Shaping a nanobody against a DUF956 family protein

An arginine stands on a helix at this site, its long side chain offering a positive tip for an acid to pair with and a hydrocarbon stem for a ring to lean on. It belongs to our target, a DUF956 family protein from Lactococcus sp. NH2-7C, and the binder is a nanobody of 112 residues. Every structure and outcome here comes from computation, and none from measurement.

Target sequence: MELTAAASALIGAAVSGKLELGDEGFVFHYGKQNGGSSLFFAWSEIDKLELSISFRGRLKKIFAVFVRGNVFRFTSDEVSPILKLMRERIGSSKMIRARNLFSPFVIFGK

Starting nanobody: EVQLVESGGGLVQAGGSLRLSCVASGITVDTAILAWYRQPPGNERDWVATIVFEKTFYADSVKGRFTVSRDNAKNTLYLQMNSLEPEDTATYYCWDQDNEIWGQGTLVTVSS

Predicted structure:
């Protein structure tokens, strides 16, 4: 386990939890302690990761992970160290710019 | 303490080129989320470019003319500006997102 960070996932609504990044992939833990739920994402199964830049040039705290034809969106105040670690695991070629740059005026999940 | 120091500004004729430098201390340029902004005389600060690792993002007005790069050994961010136009006249600022620290700025004047 290399990094633990507070994060939210956008699953219909924002669900608060923690990201735990490790050697094989990362886990999103959410729900109540001891009886919570988790989602696991193996590094080898990640197709790509989308970064978003605001109209004012800021890297947004939201990123999208594409896995087996599905997309999972996360937010974190720790987006910088999270993305650094993910780059080391999946490589820069899989980290791409989000296609919908025209939506700086629409904030999904904040 | 994080510090950013821009340099390389000056007077250049339209169509010319200039390279700006932003020397960082207190952060590692390789992993930082860094950006260039510019403030034309009498106007608001406008976004120019952002770099996240090896990925670069540019404002439409500078695409194809400006290039951001890093020299990790010198802990320095660069802005290569080509095909300069009078509208590029501004004070250029380097910015670190995580610490919200600005440099002092370097003035670029593009004459006709």
């Amino acid at each position: 386990m290399e990094l633990t960070a507070a994060a939210s996932a956008l699953i219909g609504a924002a669900v608060s939890g923690k990201l735990e990044l490790g050697d094989e992939g990362f886990v999103f833990h959410y729900g109540k302690q001891n009886g919570g739920s988790s989602l696991f994402f193996a590094w080898s199964e990640i197709d790509k990761l989308e970064l978003s830049i605001s109209f004012r040039g800021r890297l947004k705290k939201i990123f999208a992970v594409f896995v087996r034809g599905n997309v999972f969106r996360f937010t974190s105040d720790e987006v910088s160290p999270i993305l650094k670690l993910m780059r080391e695991r999946i490589g820069s070629s899989k980290m791409i710019r989000a296609r919908n740059l025209f939506s700086p005026f629409v904030i999904f999940g904040k | 303490e994080v510090q950013l120091v821009e340099s390389g500004g000056g007077l250049v004729q339209a169509g010319g080129s200039l390279r700006l430098s932003c020397v960082a201390s207190g952060i590692t340029v390789d992993t930082a989320i860094l950006a260039w902004y510019r403030q034309p005389p009498g106007n608001e600060r406008d976004w120019v470019a952002t770099i996240v690792f090896e990925k670069t993002f540019y404002a439409d007005s500078v695409k194809g003319r400006f290039t951001v790069s890093r020299d990790n050994a010198k802990n320095t961010l660069y802005l290569q500006m080509n095909s300069l136009e009078p509208e590029d006249t501004a004070t250029y600022y380097c910015w670190d997102q995580d610490n919200e620290i600005w440099g002092q700025g370097t003035l670029v004047t593009v004459s006709s």

Residues are numbered sequentially along each chain, without an antibody scheme. The arginine is the target's Arg87, and its helix also carries Ser80, Leu83 and Lys84. Nearby, the target presents strands bearing Leu51 to Ile53 and Met95 to Arg97, and a loop from Phe55 to Leu59. Each mutant is built on, and compared with, the best design so far, called the parent.

What happens with tyrosine in place of Glu54, in the binder's CDR2?

Result: This is expected to hurt binding. Glu54 forms a salt bridge with the target's Arg87 and a hydrogen bond to its Ser92. Tyrosine removes the charge and adds bulk, either of which may matter, but the mutant cannot be placed reliably enough to tell.

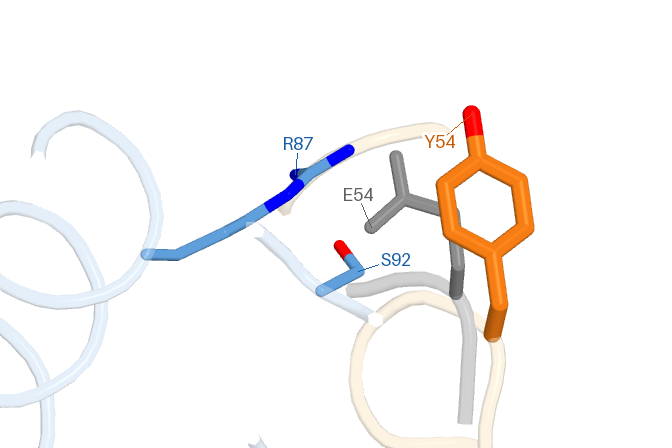
Tyrosine in place of Glu54 near the target's Arg87 and Ser92, with the old side chain gray, the new one orange and the target's residues blue. These views use one predicted model apiece and draw its polar contacts as dashes; the description keeps to bonds found in a majority of the models.

What about asparagine in place of the binder's Ile33, tyrosine in place of Thr50 and tryptophan in place of Phe53?

Result: The set is expected to hurt badly. In the parent, Ile33 rests against the target's Leu59 and Ser80, Thr50 hydrogen-bonds to the target's Gly57 backbone, and Phe53 nestles among the target's Leu83, Lys84, Arg87 and Met95. No dependable binding position emerges, and no single mutation can be blamed.

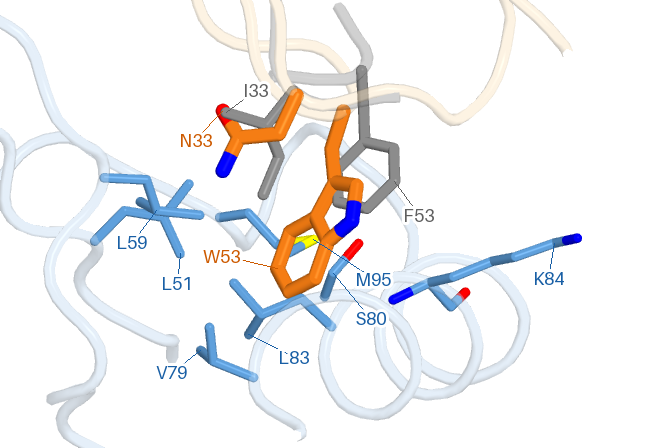
Tryptophan in place of Phe53 and asparagine in place of Ile33, laid onto the parent's pose near the target's Leu59, Leu83 and Met95.

How does glutamine fare in place of Phe57, in the binder's CDR2?

Result: It is expected to help greatly. Phenylalanine lies against the target's Ile53 and Arg97. Glutamine keeps that contact and hydrogen-bonds to both, reaching Ile53 through its backbone. Those bonds, which a phenyl ring cannot make, plausibly explain the gain here, though neighboring contacts also shift. This mutant becomes the parent.

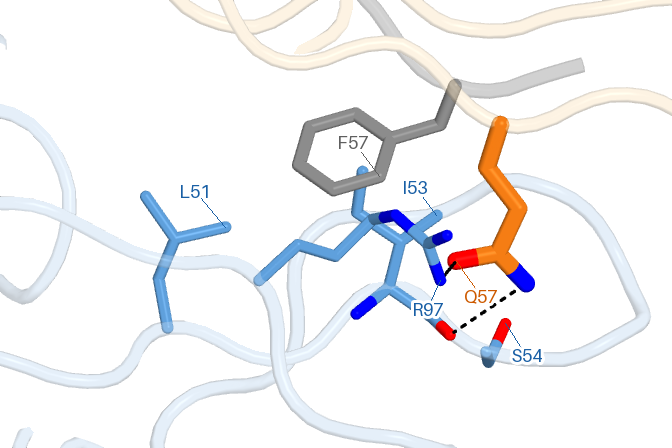
Glutamine in place of Phe57, beside the target's Ile53 and Arg97.

What follows from valine in place of Phe53, in the binder's CDR2?

Result: Expect this to hurt severely. The ring normally lies against the target's Leu83 and Met95, along with its Lys84 and Arg87. Valine is hydrophobic too, but probably too short to fill that space. The mutant's placement is too uncertain to confirm this.

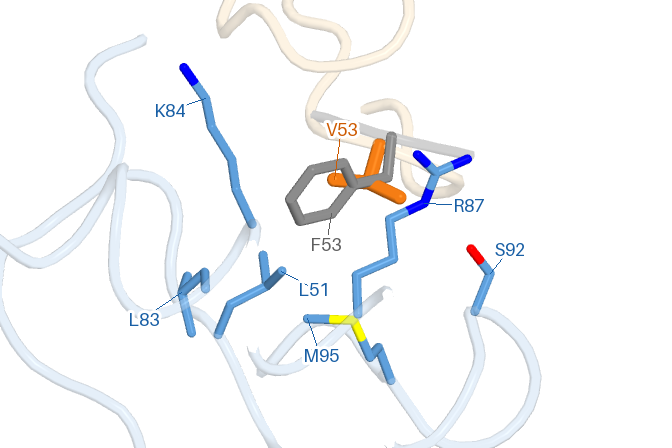
Valine in place of Phe53, laid onto the parent's pose among the target's Leu83, Lys84, Arg87 and Met95.

And valine in place of Lys55, in the binder's CDR2?

Result: The mutation is expected to help a great deal. Lysine hydrogen-bonds to the target's backbone at Ser92 and Met95, whereas valine settles against the target's Leu51, Ile96 and Arg97. Nonpolar contact, with less positive charge near an arginine, may suit these strands better. The gain comes even though the binder's Glu54 loses its salt bridge and hydrogen bond, and its Gln57 loses the backbone bond. Val55 is carried forward.

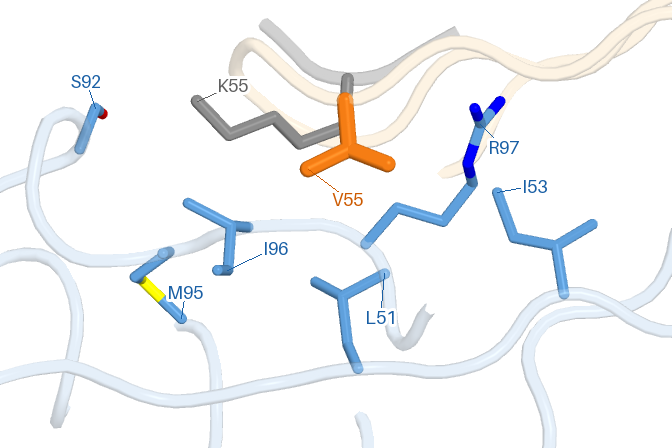
Valine in place of Lys55, near the target's Leu51, Met95, Ile96 and Arg97.

What comes of aspartate in place of the binder's Thr31, valine in place of Thr56 and tryptophan in place of Gln57?

Result: Together they are expected to help. In CDR1, Asp31 leans on the target's Lys84, which threonine only grazes. Val56 makes a backbone hydrogen bond with the target's Arg97, and Trp57 extends glutamine's contact with the target's Ile53 and Arg97 to its Leu51 and Ser52. Fuller coverage of the strands may be the benefit, but the credit cannot be divided. All three enter the new parent.

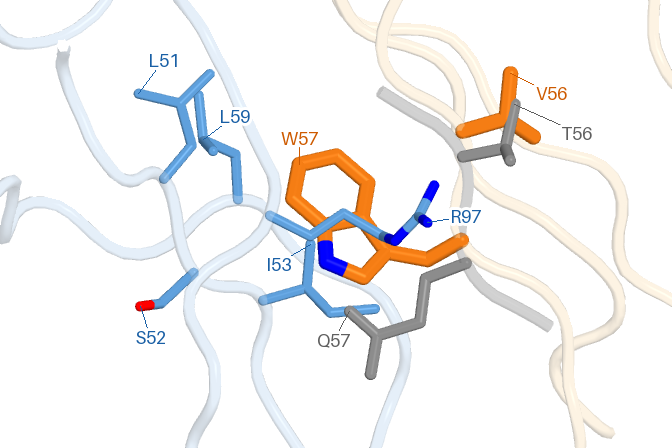
Tryptophan in place of Gln57 and valine in place of Thr56, by the target's Leu51, Ser52, Ile53 and Arg97.

What does arginine do in place of the binder's Trp57?

Result: Predicted binding holds about level, so the parent stays. Arginine gives up the target's Leu51 and Ser52 and brings like charge near its Arg97, but touches its Phe55 and hydrogen-bonds to its Ile53 backbone. The gains and losses may cancel.

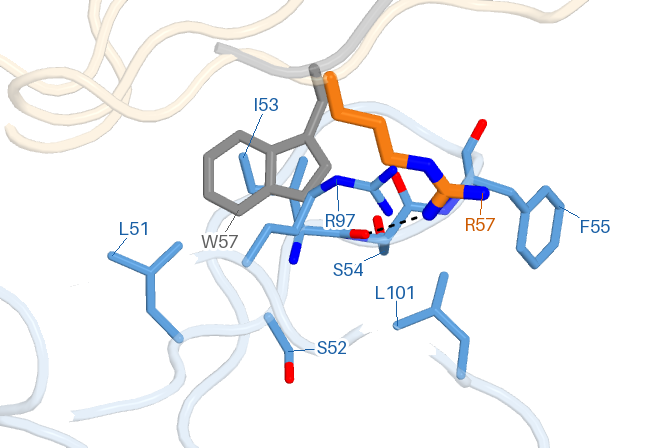
Arginine in place of Trp57, near the target's Ile53, Phe55 and Arg97.

What of leucine in place of the binder's Asp30, arginine in place of Ile33 and leucine in place of Phe53?

Result: These are expected to hurt heavily. In CDR1, Asp30 holds the target's Arg87 by a salt bridge and a backbone hydrogen bond, and leucine loses both. Arg33 and Leu53 keep their predecessors' partners, with Arg33 adding a hydrogen bond to the target's Ser80. The lost charge pair is a natural suspect, though not an isolated one.

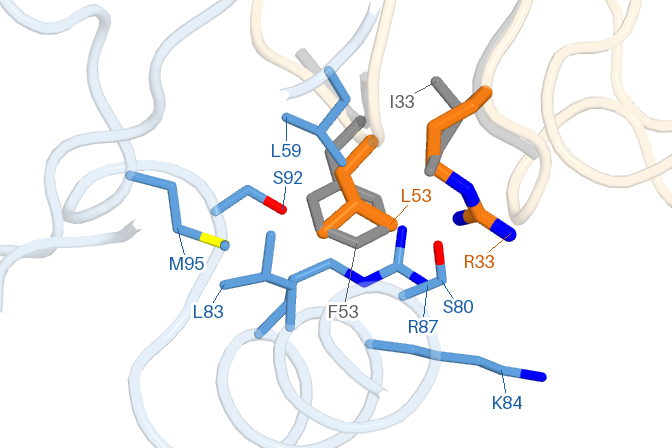
Leucine in place of Phe53 and arginine in place of Ile33, near the target's Leu59, Ser80, Leu83 and Arg87.

How does histidine do in place of the binder's Trp57?

Result: It is expected neither to help nor to hurt. The smaller ring covers less of the strand, but stays against the target's Ile53 and Arg97 and hydrogen-bonds to the latter. The binder's Val52 and Val55 pick up the target's Leu51, perhaps compensating. Tryptophan remains.

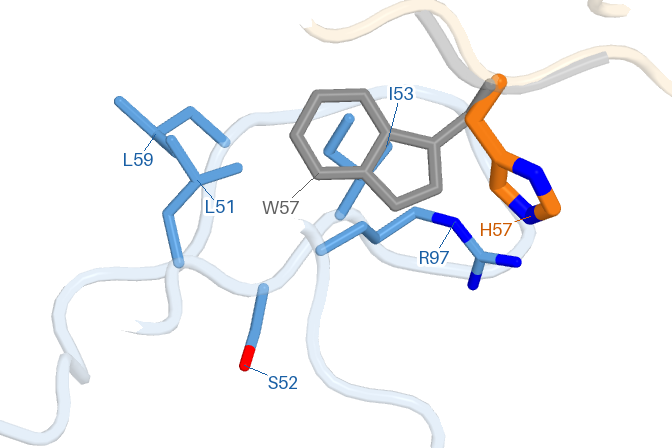
Histidine in place of Trp57, beside the target's Leu51, Ile53 and Arg97.

What happens with lysine in place of the binder's Phe53?

Result: This is expected to hurt sharply, and the complex has no trustworthy arrangement. A likely reason is that lysine removes the ring from the target's Leu83 and Met95 while bringing positive charge toward its Lys84 and Arg87.

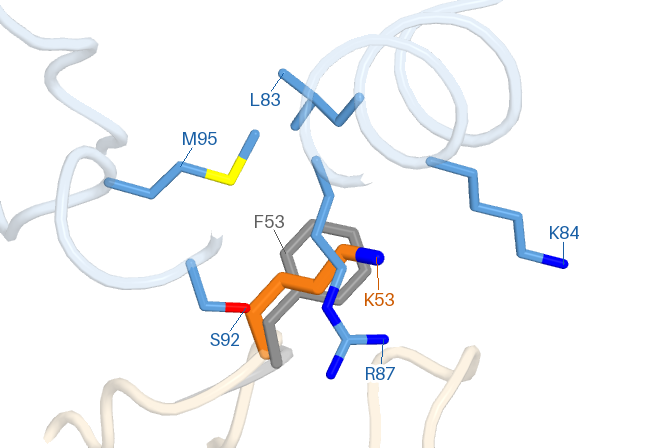
Lysine in place of Phe53, laid onto the parent's pose among the target's Leu83, Lys84, Arg87 and Met95.

What about glutamate in place of the binder's Asp30, with isoleucine in place of both Val52 and Trp57?

Result: The combination is expected to hurt greatly. Glu30 keeps the salt bridge to the target's Arg87 but not the backbone bond. Ile52 trades the target's Leu59 for its Leu51. Ile57 still meets the target's Ile53 and Arg97, but with neither tryptophan's breadth nor a hydrogen bond. Several modest losses may add up.

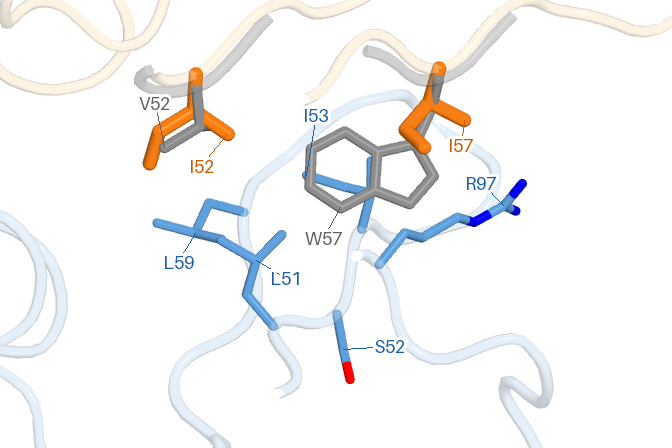
Isoleucine in place of both Trp57 and Val52, near the target's Leu51, Ile53, Leu59 and Arg97.

And isoleucine alone in place of Val52, in the binder's CDR2?

Result: Little change is expected, and the parent stands. Valine sits against the target's Leu59, while isoleucine only brushes its Leu51, Leu59 and Leu83. The binder's Trp57 takes up Leu59. The previous loss therefore seems to need at least one of the other mutations.

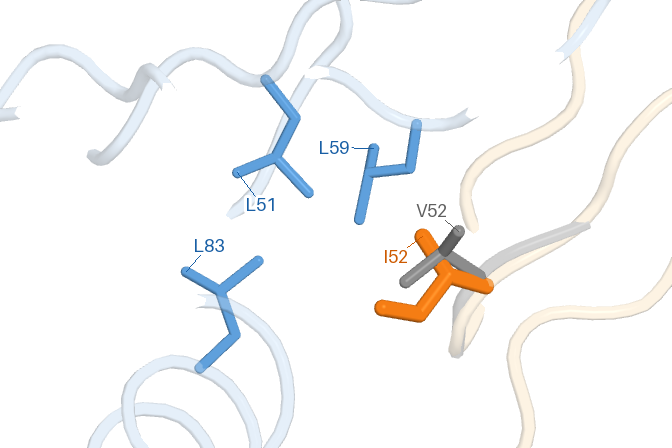
Isoleucine in place of Val52, among the target's Leu51, Leu59 and Leu83.

What does lysine do in place of the binder's Trp57?

Result: The prediction hardly moves, so tryptophan stays. Like arginine, lysine loses the target's Leu51 and Ser52, lies along its Ile53 and Arg97, and hydrogen-bonds to the Ile53 backbone. That bond may offset the lost surface and the nearby like charge.

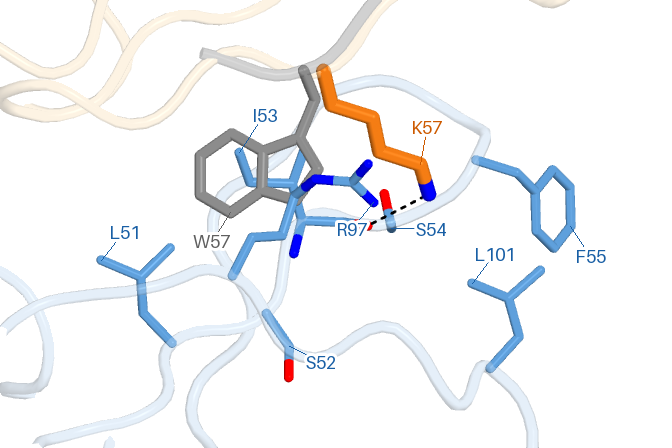
Lysine in place of Trp57, near the target's Ile53 and Arg97.

What follows from threonine in place of the binder's Asp30, arginine in place of Ile33 and glutamate in place of Asp98?

Result: Expect them to hurt a great deal. Thr30 scarcely reaches the target's Arg87, and Arg33 keeps isoleucine's partners. In CDR3, Glu98 loses aspartate's hydrogen bond to the target's Ser80. Weaker polar anchoring on the helix could explain it, though arginine may also cost something.

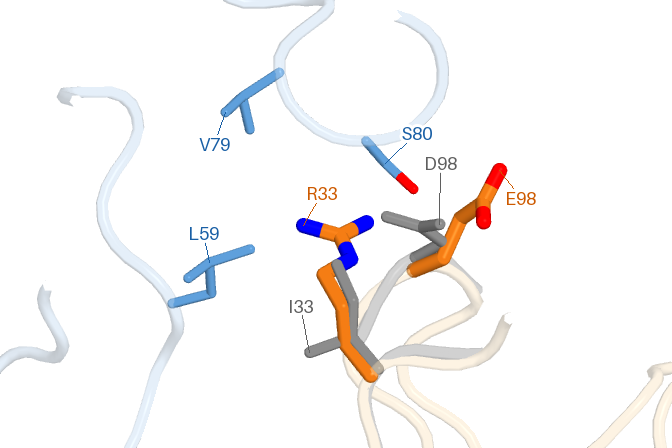
Arginine in place of Ile33 and glutamate in place of Asp98, near the target's Leu59, Val79 and Ser80.

What comes of tryptophan in place of the binder's Asp31, glutamine in place of Trp57 and leucine in place of Gln97?

Result: The three are expected to hurt considerably. Trp31 still meets the target's Lys84, and Gln57 hydrogen-bonds to the target's Ile53 backbone. In CDR3, however, Gln97 lies against the target's Arg58 and Leu59 and bonds to the Leu59 backbone, a hold that leucine largely loses. The binder's Ile33 and Val52 also leave Leu59, so a loosened loop may be responsible.

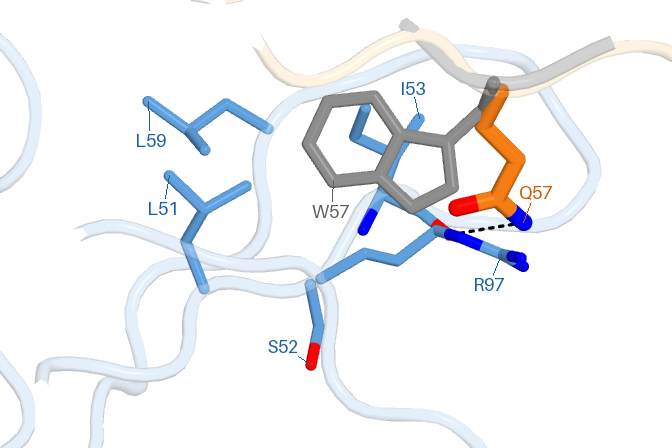
Glutamine in place of Trp57, beside the target's Ile53, Leu59 and Arg97.

What of isoleucine in place of the binder's Val29, glycine in place of Phe53 and tyrosine in place of Trp57?

Result: This mutant is expected to hurt binding badly. Position 29, in CDR1, has no lasting target contact either way, and Tyr57 keeps the target's Ile53 and Arg97 but not its Leu51 and Ser52. Glycine all but abandons the ring's patch on the helix, the likeliest cause given the single mutations there.

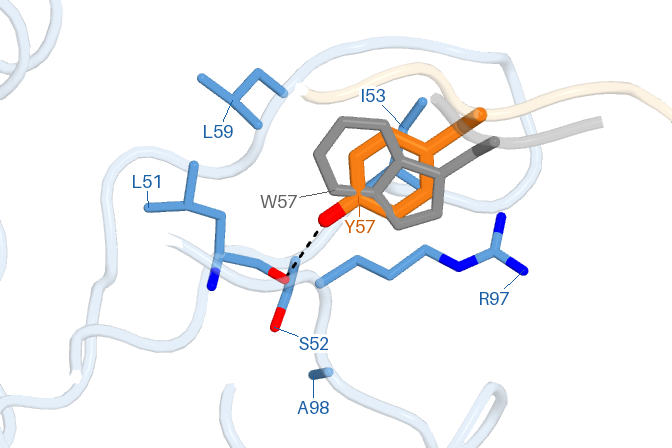
Tyrosine in place of Trp57, near the target's Leu51, Ser52, Ile53 and Arg97.

What happens with serine in place of the binder's Asp30, valine in place of Phe53 and leucine in place of Val56?

Result: They are expected to hurt. Ser30 keeps only the backbone bond to the target's Arg87, Val53 loses the target's Lys84, and Leu56 preserves the backbone bond to the target's Arg97. The binder's Asp31 takes over the salt bridge with Arg87. That may soften the loss relative to Val53 alone, although the parents differ.

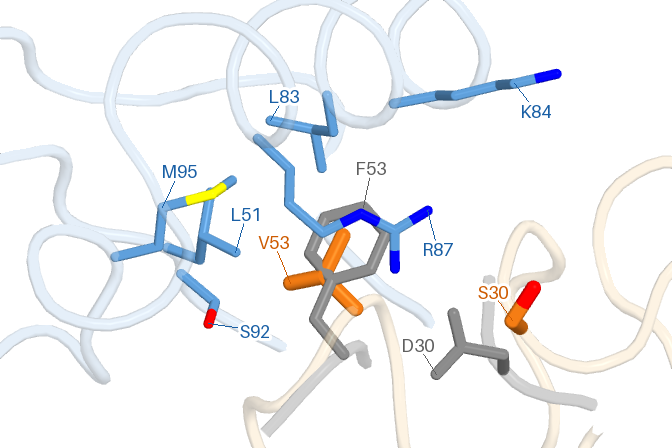
Valine in place of Phe53 and serine in place of Asp30, near the target's Leu83, Lys84, Arg87 and Met95.

How does glutamine fare in place of the binder's Asp31?

Result: No real difference is expected, and aspartate stays. Glutamine only skims the target's Lys84 and Arg87, where aspartate rests on Lys84, and the binder's Glu100 loses its salt bridge to the target's Arg58. Neither contact appears decisive.

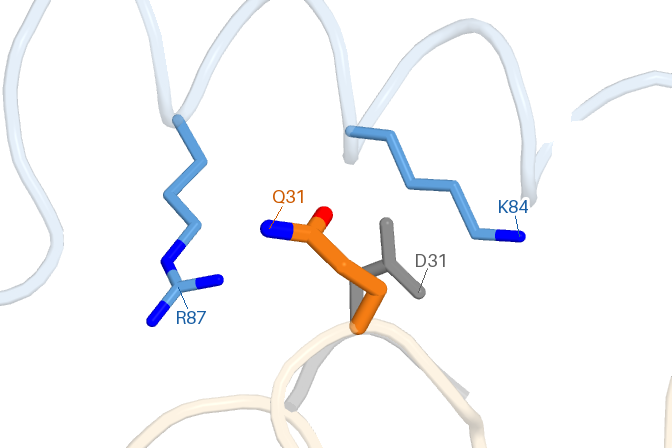
Glutamine in place of Asp31, beside the target's Lys84 and Arg87.

The best design overall is thus the parent carrying Asp31, Val55, Val56 and Trp57. Its interface is modelled with confidence, and it is predicted to bind far better than the starting nanobody.

Final nanobody: EVQLVESGGGLVQAGGSLRLSCVASGITVDDAILAWYRQPPGNERDWVATIVFEVVWYADSVKGRFTVSRDNAKNTLYLQMNSLEPEDTATYYCWDQDNEIWGQGTLVTVSS

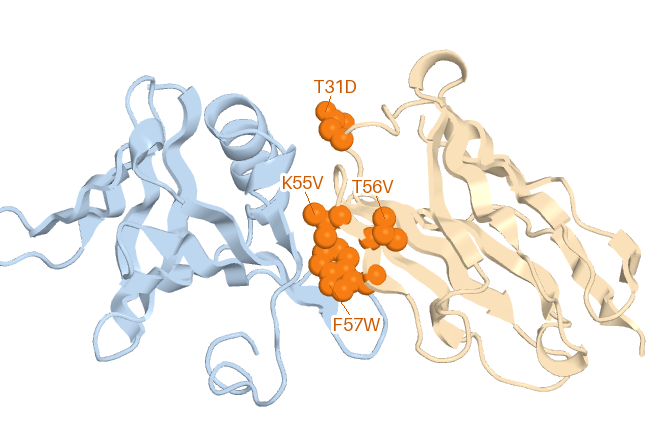
The final complex, with the target pale blue, the binder pale orange and the side chains that differ from the start as orange spheres.

What, then, does this target want? On its helix, the predictions favor phenylalanine at binder position 53, against the target's Leu83, Lys84, Arg87 and Met95. They also favor aspartate at binder position 30 for Arg87, though that residue only ever changes in company. Along the strands, they favor valine over lysine at binder position 55. Binder position 57 is flexible, with tryptophan, histidine, arginine and lysine doing about equally well, seemingly through either broad contact or hydrogen bonding. Binder positions 31 and 52 tolerate the modest changes tried alone.

The target's loop is held by the binder's framework residues Tyr37 and Trp47 and by Trp95 and Glu100, none of them tested, along with Ile33, Thr50 and Gln97. Those last three, like Asp98, change only in combinations that do poorly, so keeping them is the cautious choice. Above all, the predictions argue against a small or positive side chain at binder position 53, and against giving up the binder's polar bonds to the target's Arg87, Ser80 and Leu59 backbone with nothing in return.